Reshaping an antibody against a DUF86 protein

The starting design was an antibody Fv modelled against a largely helical surface of a DUF86 domain-containing protein. The structures and binding effects described here all came from computer prediction, not from laboratory tests.

Target: MSRHTELRLLDMLDAIERIFSYAKGMRYNNFLTDRKTQDAIVRNIEIIGEAARGIPKTFRVDNPQIPWDEIIGMRNIIVHHYFGILLDVVWDIVKKELPKLKKQIKSIIKVN

Starting design: VH: QVQLKESGPGLVAPSQSLSITCTVSGFSGWLTGDNWVRQPPGKGLEWLGMISSTDIIFYNSALKSRLSISKDNSKSQVFLKMNSLHTDDTARYYCARRKQFALKYWGQGTTLTVSS VL: DIQMTQSPASLSASVGETVTITCRASGNVFKFLAWYQQKQGKSPQLLVYYADKLADGVPSRFSGSGSGTQYSLKINSLQPEDFGSYYCQHLFQRPLTFGGGTKLEIK

The two are predicted to dock like this:
């Protein structure tokens, strides 16, 4: 694993940890009315997508357990329009998908 | 490949309750949510409600008092229940999985007839 | 609630013609709009998502466009297999309402 790839994976982990810190102890209904936390979380989802895009395609092909195209593509839609349906999608990403992604990235880094 | 299959009672008497099961298989990744849609004979599509991957539930407000959506993740099943059935509830009932902000994956549907 | 007004309700056209179906939303849906095709006796099938993105396997003669409250589905060079019903749906906020549908009949 190249140093460049390792730094991008660490950027993803750092952004995930920031999102977890922002959402700590928060319930869905509180999230819906907390514009500051919404903006902070969405900004870090963008950072995750940009870091993922910086990872070489050969590495992404070798690690298909991570949904690279969905992570990268999701930022193009979510960061422009996160009202209404997008807030429940952002919430699902934070509570369901990011914990799984964190474990996957840590596993990749640990092996290398 | 994501696949959805509805199963239900087919024929139910008025005033009784409907229970339909949607069995979902395959992986669909991020940006998902399971939806219920119905179509009366010869008519258009009506959204009934949805359940997110974190169990956030939304209902069509016109039907909310009669609807209940739930799921069992261990069986990969989503349930629709509807009480106090009328003959107007006769329709084909679909489950559909949202992906990329559209209902991308649809079941074949199951027909409910409400008749005495 | 955001209502979808779809037009026309029915349409007849010849093979090889170009047709356009429109949906008007009662409020901005920010391109969270999908188009579906439903053939007689079948489940709906996704054609377009996010107003203008073609779903996998959909022929390039289909295209979506629009923003705000005005959206369109265009079918270039109609084929016999394009016969059926078409629905728009917004996916911006609950309820996720459908348009009334357009029945496309080939002359």
């Amino acid at each position: 694993m190249s140093r460049h790839t390792e730094l991008r994976l660490l950027d993803m982990l750092d952004a995930i940890e920031r999102i977890f810190s922002y959402a700590k102890g928060m319930r869905y209904n509180n999230f819906l009315t907390d514009r500051k936390t919404q903006d902070a979380i969405v900004r870090n989802i963008e950072i995750i997508g940009e870091a993922a895009r910086g990872i070489p395609k050969t590495f992404r092909v070798d690690n298909p357990q991570i949904p690279w195209d969905e992570i990268i593509g999701m930022r193009n839609i979510i960061v422009h329009h996160y009202f209404g349906i997008l807030l429940d999608v952002v919430w699902d990403i934070v509570k369901k998908e990011l914990p799984k992604l964190k474990k996957q990235i840590k596993s990749i880094i640990k092996v290398n | 490949q994501v696949q959805l299959k509805e199963s239900g009672p087919g024929l139910v008497a008025p005033s009784q309750s409907l229970s339909i099961t949607c069995t979902v298989s395959g992986f669909s990744g991020w940006l998902t949510g399971d939806n219920w849609v119905r179509q009366p004979p010869g008519k258009g599509l009506e959204w009934l409600g949805m359940i997110s991957s974190t169990d956030i539930i939304f209902y069509n407000s016109a039907l909310k008092s009669r609807l209940s959506i739930s799921k069992d993740n261990s069986k990969s099943q989503v349930f629709l229940k509807m009480n106090s059935l009328h003959t107007d509830d006769t329709a084909r009932y679909y489950c559909a999985r949202r992906k990329q902000f559209a209902l991308k994956y649809w079941g074949q549907g199951t027909t409910l007839t409400v008749s005495s | 609630d955001i209502q979808m007004t779809q037009s026309p309700a029915s349409l007849s056209a010849s093979v090889g013609e170009t047709v356009t179906i429109t949906c008007r939303a009662s409020g901005n849906v920010f391109k969270f709009l999908a188009w579906y095709q439903q053939k007689q006796g079948k489940s709906p099938q996704l054609l377009v998502y996010y107003a203008d993105k073609l779903a996998d396997g959909v022929p390039s003669r289909f295209s979506g466009s629009g923003s705000g409250t005005q959206y369109s589905l265009k079918i270039n060079s109609l084929q016999p297999e394009d016969f059926g019903s078409y629905y728009c749906q917004h996916l911006f906020q609950r309820p996720l309402t459908f348009g009334g549908g357009t029945k496309l009949e080939i002359k």

H: and L: mark the antibody's heavy and light chains, and residues without a prefix belong to the target. Numbering runs sequentially along each chain.

At the start, H:W30 and H:L31 covered a hydrophobic patch around M74 and I93, while H:F101 rested against I77, I78, L86 and V89. The light chain met the stretch from I77 to D88. Among the target's acidic residues, E70 paired with H:K99, D88 paired with H:R98 and L:R94, and D92 took hydrogen bonds from H:S52 and H:T54. Each new design was built from the best so far, the working design, and compared with it.

Design 1. Once H:L31->H and H:F101->Y were made, the predicted interaction was severely undermined. The leucine had lain against M74, V89 and I93, and the phenylalanine against I77, I78, L86 and V89. Both replacements added polar groups, which may have suited these greasy surfaces poorly, but the variant could not be placed reliably enough to tell.

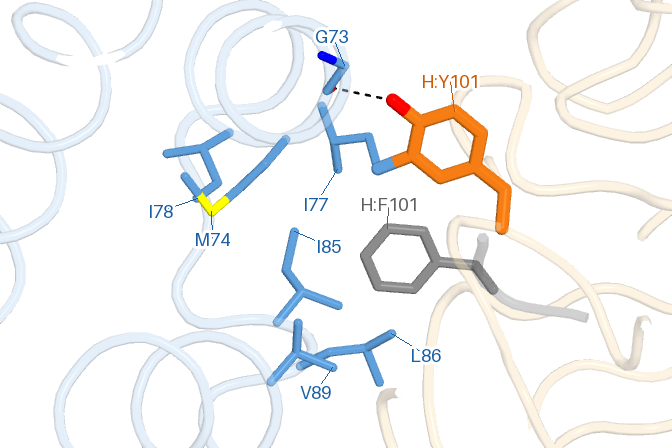
H:F101->Y near I77, I78, L86 and V89, with the old side chain gray, the new one orange and target residues blue. These views use one predicted model apiece and draw its polar contacts as dashes; only those that persist from model to model count as bonds in the text.

Design 2. Pairing H:W30->Y with H:F101->V was predicted to be highly unfavorable for binding. The tryptophan had spanned P67, I71, M74, I93, E97 and L101, with a backbone hydrogen bond to E70. Shrinking it and H:F101 together probably left less hydrophobic surface covered, although the new complex was too uncertain to show contacts.

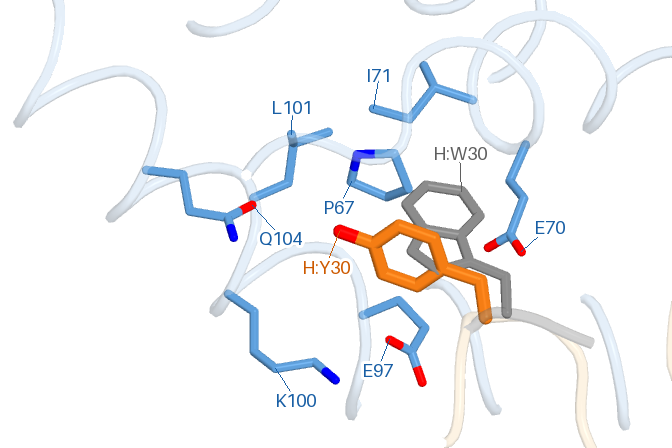
H:W30->Y near P67, I71, E97 and L101.

Design 3. For the L:F92->A variant, predicted affinity stayed about level. The phenylalanine had touched F83 and shared a backbone hydrogen bond with I85, whereas alanine only grazed L86. Gains elsewhere, including a backbone hydrogen bond between H:L31 and E97, may have offset this and other losses. The starting design remained the working design.

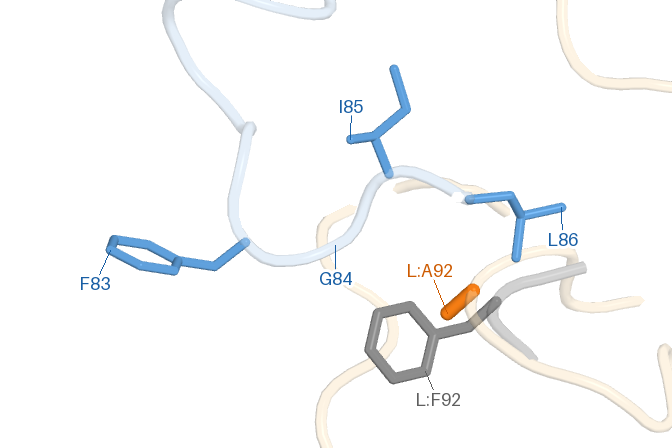
L:F92->A beside F83, G84, I85 and L86.

Design 4. The H:L31->W variant was much the same as the working design in modelled binding. Tryptophan kept the contacts with M74 and V89 and traded I93 for G73. The site seemed to accept a larger hydrophobic side chain without rewarding it, and leucine stayed.

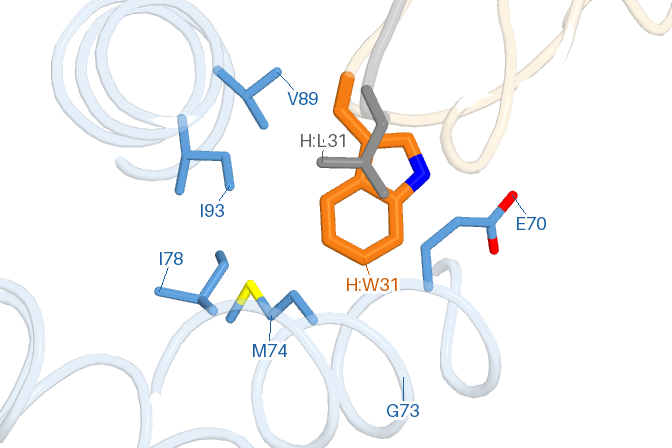
H:L31->W among G73, M74, V89 and I93.

Design 5. Of the working design and the L:L91->Y variant, the better predicted binder was the variant. Leucine had only brushed I85, and tyrosine made no consistent target contact, so the benefit was probably indirect. Across the interface, H:L31 left M74 for D92 and E97, gaining a backbone hydrogen bond to the latter, while H:W30 lost I93 and its bond to E70. The replacement was kept.

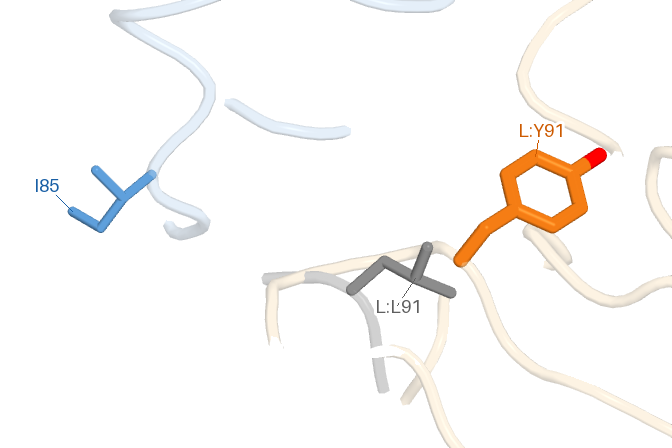
L:L91->Y shown with I85.

Design 6. Introducing H:I56->M gave much looser predicted binding. In the working design, isoleucine lay against Y28, D88 and W91, and methionine held only Y28 and D88. A rigid, branched side chain may have fitted here better than a long, flexible one.

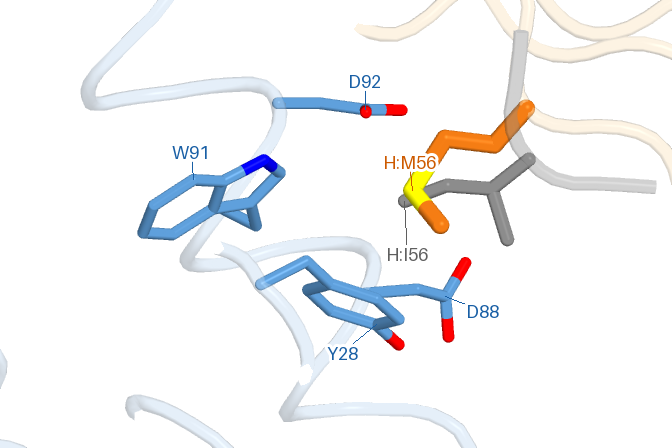
H:I56->M near Y28, D88 and W91.

Design 7. Once L:F92->A was made again, now alongside L:Y91, the predicted interaction was strengthened. Phenylalanine had by then been resting only on G84, and alanine just skimmed I85, which does little to explain the gain. Since this replacement had been neutral earlier, the neighboring tyrosine had probably changed what the loop could comfortably hold. Alanine was carried forward.

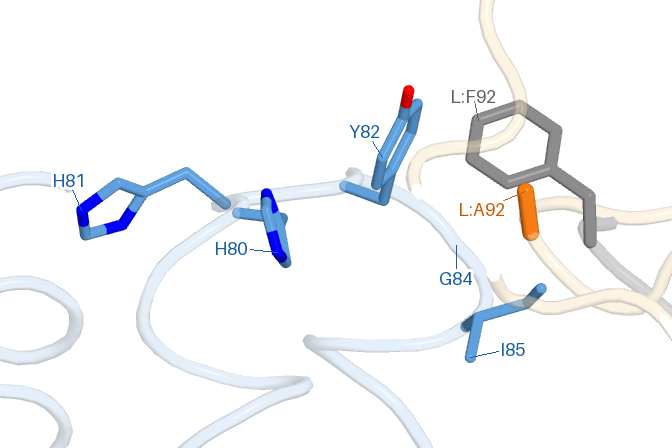
L:F92->A near H81, G84 and I85.

Design 8. H:K99->R was roughly neutral for predicted binding. Lysine was by now only just reaching E70, while arginine formed a salt bridge with it, and L:F32 picked up H81. The cost of stripping water from charged groups may have cancelled the bridge's benefit. Lysine stayed.

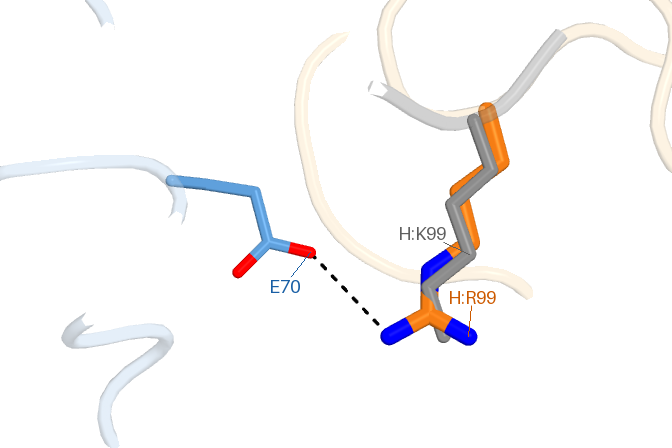
H:K99->R beside E70.

Design 9. For the variant with L:F32->Y and L:A92->F, predicted affinity fell. Tyrosine kept I77 and H80 but exchanged N76 for H81, and the restored phenylalanine pressed on H81 and I85, where alanine had made little contact. Undoing the earlier alanine replacement could account for the drop, so the tyrosine's own effect was unclear.

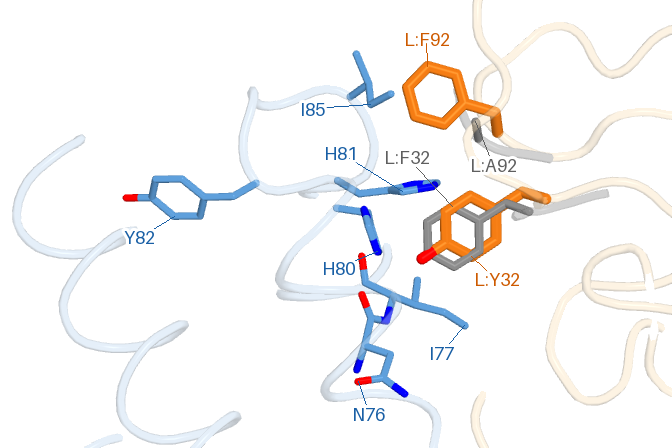
L:F32->Y and L:A92->F near I77, H80, H81 and I85.

Design 10. The variant with H:L31->M and L:F30->L was a weaker predicted binder than the working design. Methionine held V89 and I93 but lost D92 and E97, including the backbone hydrogen bond. The light-chain leucine kept H80 and added F83. The losses around H:31 may have outweighed the gains elsewhere, though neither replacement was tried alone.

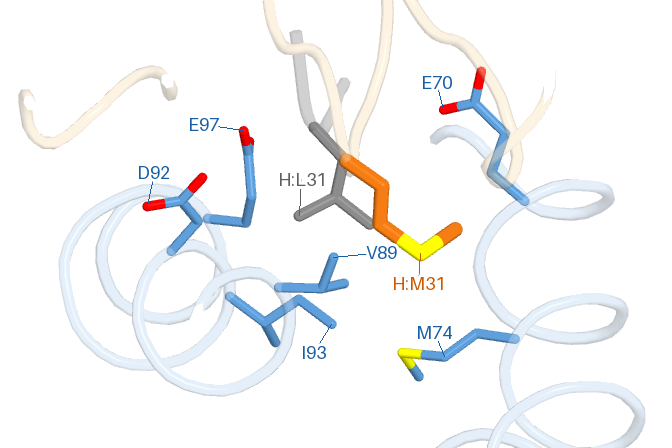
H:L31->M among V89, D92, I93 and E97.

Design 11. Between the working design and the variant with H:I56->M and L:A92->M, the better predicted binder was the working design, by far. L:M92 reached F83 in place of alanine's faint touch on I85, and H:M56 retained Y28, D88 and W91. These contacts did not explain the drop. It echoed design 6, however, suggesting that methionine's problem at H:56 went beyond losing W91.

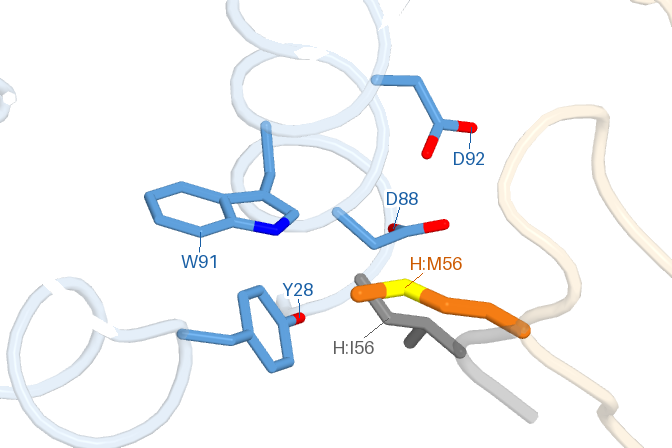
H:I56->M with Y28, D88, W91 and D92.

Design 12. Introducing H:S53->L and H:Q100->M gave tighter predicted binding. Serine had scarcely reached D92 and K96, whereas leucine settled against both and against E97, plausibly covering the carbon portions of these charged residues. Methionine lay on E70, as glutamine had. H:T54 also gained a backbone hydrogen bond to D92, and L:F32 reached L86, though H:I56 lost W91. Both replacements were kept, their separate contributions unknown.

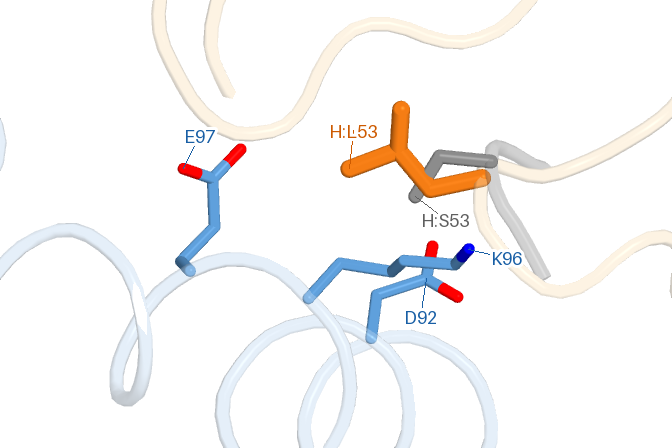
H:S53->L beside D92, K96 and E97.

Design 13. Once H:S52->T and L:Q93->Y were made, the modelled interaction was strengthened. Serine had lightly touched D92, and threonine was similarly marginal at D88 and D92. Tyrosine lay against I85, which glutamine had hardly reached, and H:R98 regained a salt bridge with D88. The new packing and the bridge may both have helped, and the pair joined the working design.

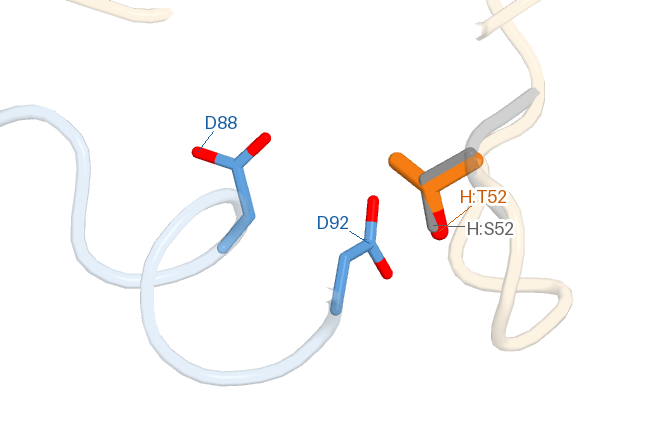
H:S52->T near D88 and D92.

Design 14. Combining H:L31->I with L:R94->V was computed to be strongly unfavorable for binding. Isoleucine kept M74, V89, I93 and the backbone hydrogen bond to E97, but no longer packed against D92 or E97. Valine gave up arginine's salt bridge with D88 and found no lasting contact. Losing that charge pair was a likely cause, though the altered shape at H:31 could also have mattered.

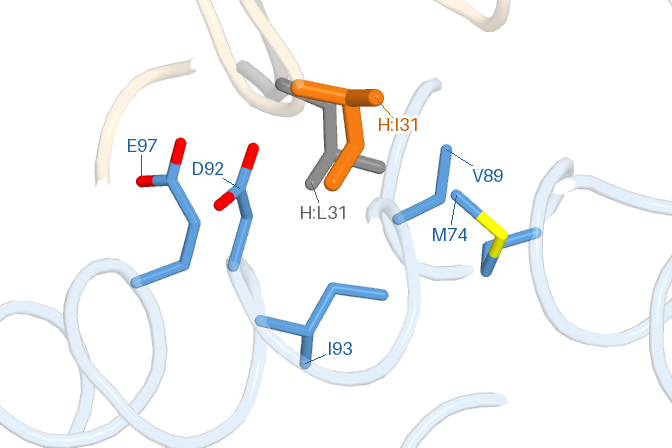
H:L31->I among M74, V89, D92, I93 and E97.

Design 15. For the variant with H:T52->R and L:F32->Y, predicted affinity fell sharply. Arginine turned threonine's slight contacts into salt bridges with D88 and D92 and reached V89, but H:R98 lost its own bridge to D88. Tyrosine kept I77 and L86 and hydrogen-bonded to the I77 backbone, while losing I85. Competition between arginines, the added hydroxyl, or both could have been responsible.

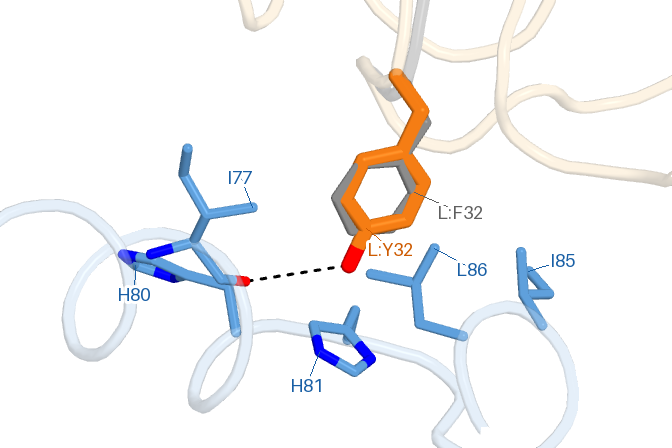
L:F32->Y near I77, I85 and L86.

The best overall was design 13, carrying H:S52->T, H:S53->L, H:Q100->M, L:L91->Y, L:F92->A and L:Q93->Y. It was predicted to bind far better than the starting design, and its interface was modelled with confidence.

Final design: VH: QVQLKESGPGLVAPSQSLSITCTVSGFSGWLTGDNWVRQPPGKGLEWLGMITLTDIIFYNSALKSRLSISKDNSKSQVFLKMNSLHTDDTARYYCARRKMFALKYWGQGTTLTVSS VL: DIQMTQSPASLSASVGETVTITCRASGNVFKFLAWYQQKQGKSPQLLVYYADKLADGVPSRFSGSGSGTQYSLKINSLQPEDFGSYYCQHYAYRPLTFGGGTKLEIK

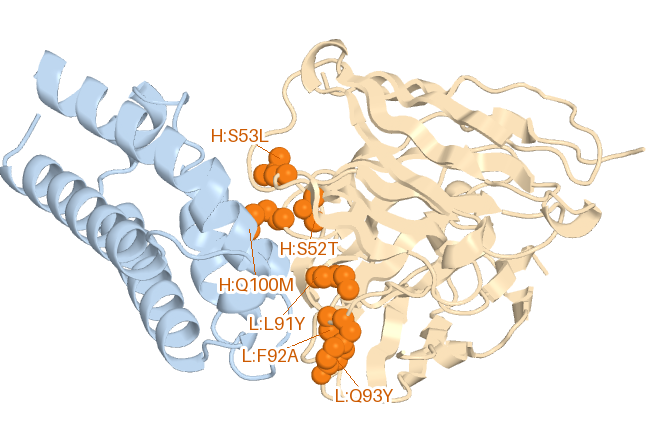
The final complex, with the target pale blue, the antibody pale orange and side chains that differ from the start as orange spheres.

For this target, the predictions favored hydrophobic side chains on the nonpolar patches: H:W30 over P67, I71 and M74, H:L31 over M74, V89 and I93, and H:F101 and L:F32 around I77 and L86. The acidic residues were matched by positive or hydrogen-bonding partners, with H:R98 and L:R94 at D88, H:R98 and H:T54 at D92, and H:K99 at E70. The predictions also favored tyrosine at L:91 followed by a small alanine at L:92. Leucine at H:53 with methionine at H:100, and threonine at H:52 with tyrosine at L:93, were supported only as pairs.

The clearest thing to avoid was methionine in place of the branched isoleucine at H:56, beside Y28. Paired replacements also cautioned against shrinking H:W30 or H:F101, adding polar groups at H:31, H:101 or L:32, removing the charge at L:94, and crowding another arginine in at H:52. Extra bulk or an extra salt bridge did not by itself ensure better predicted binding.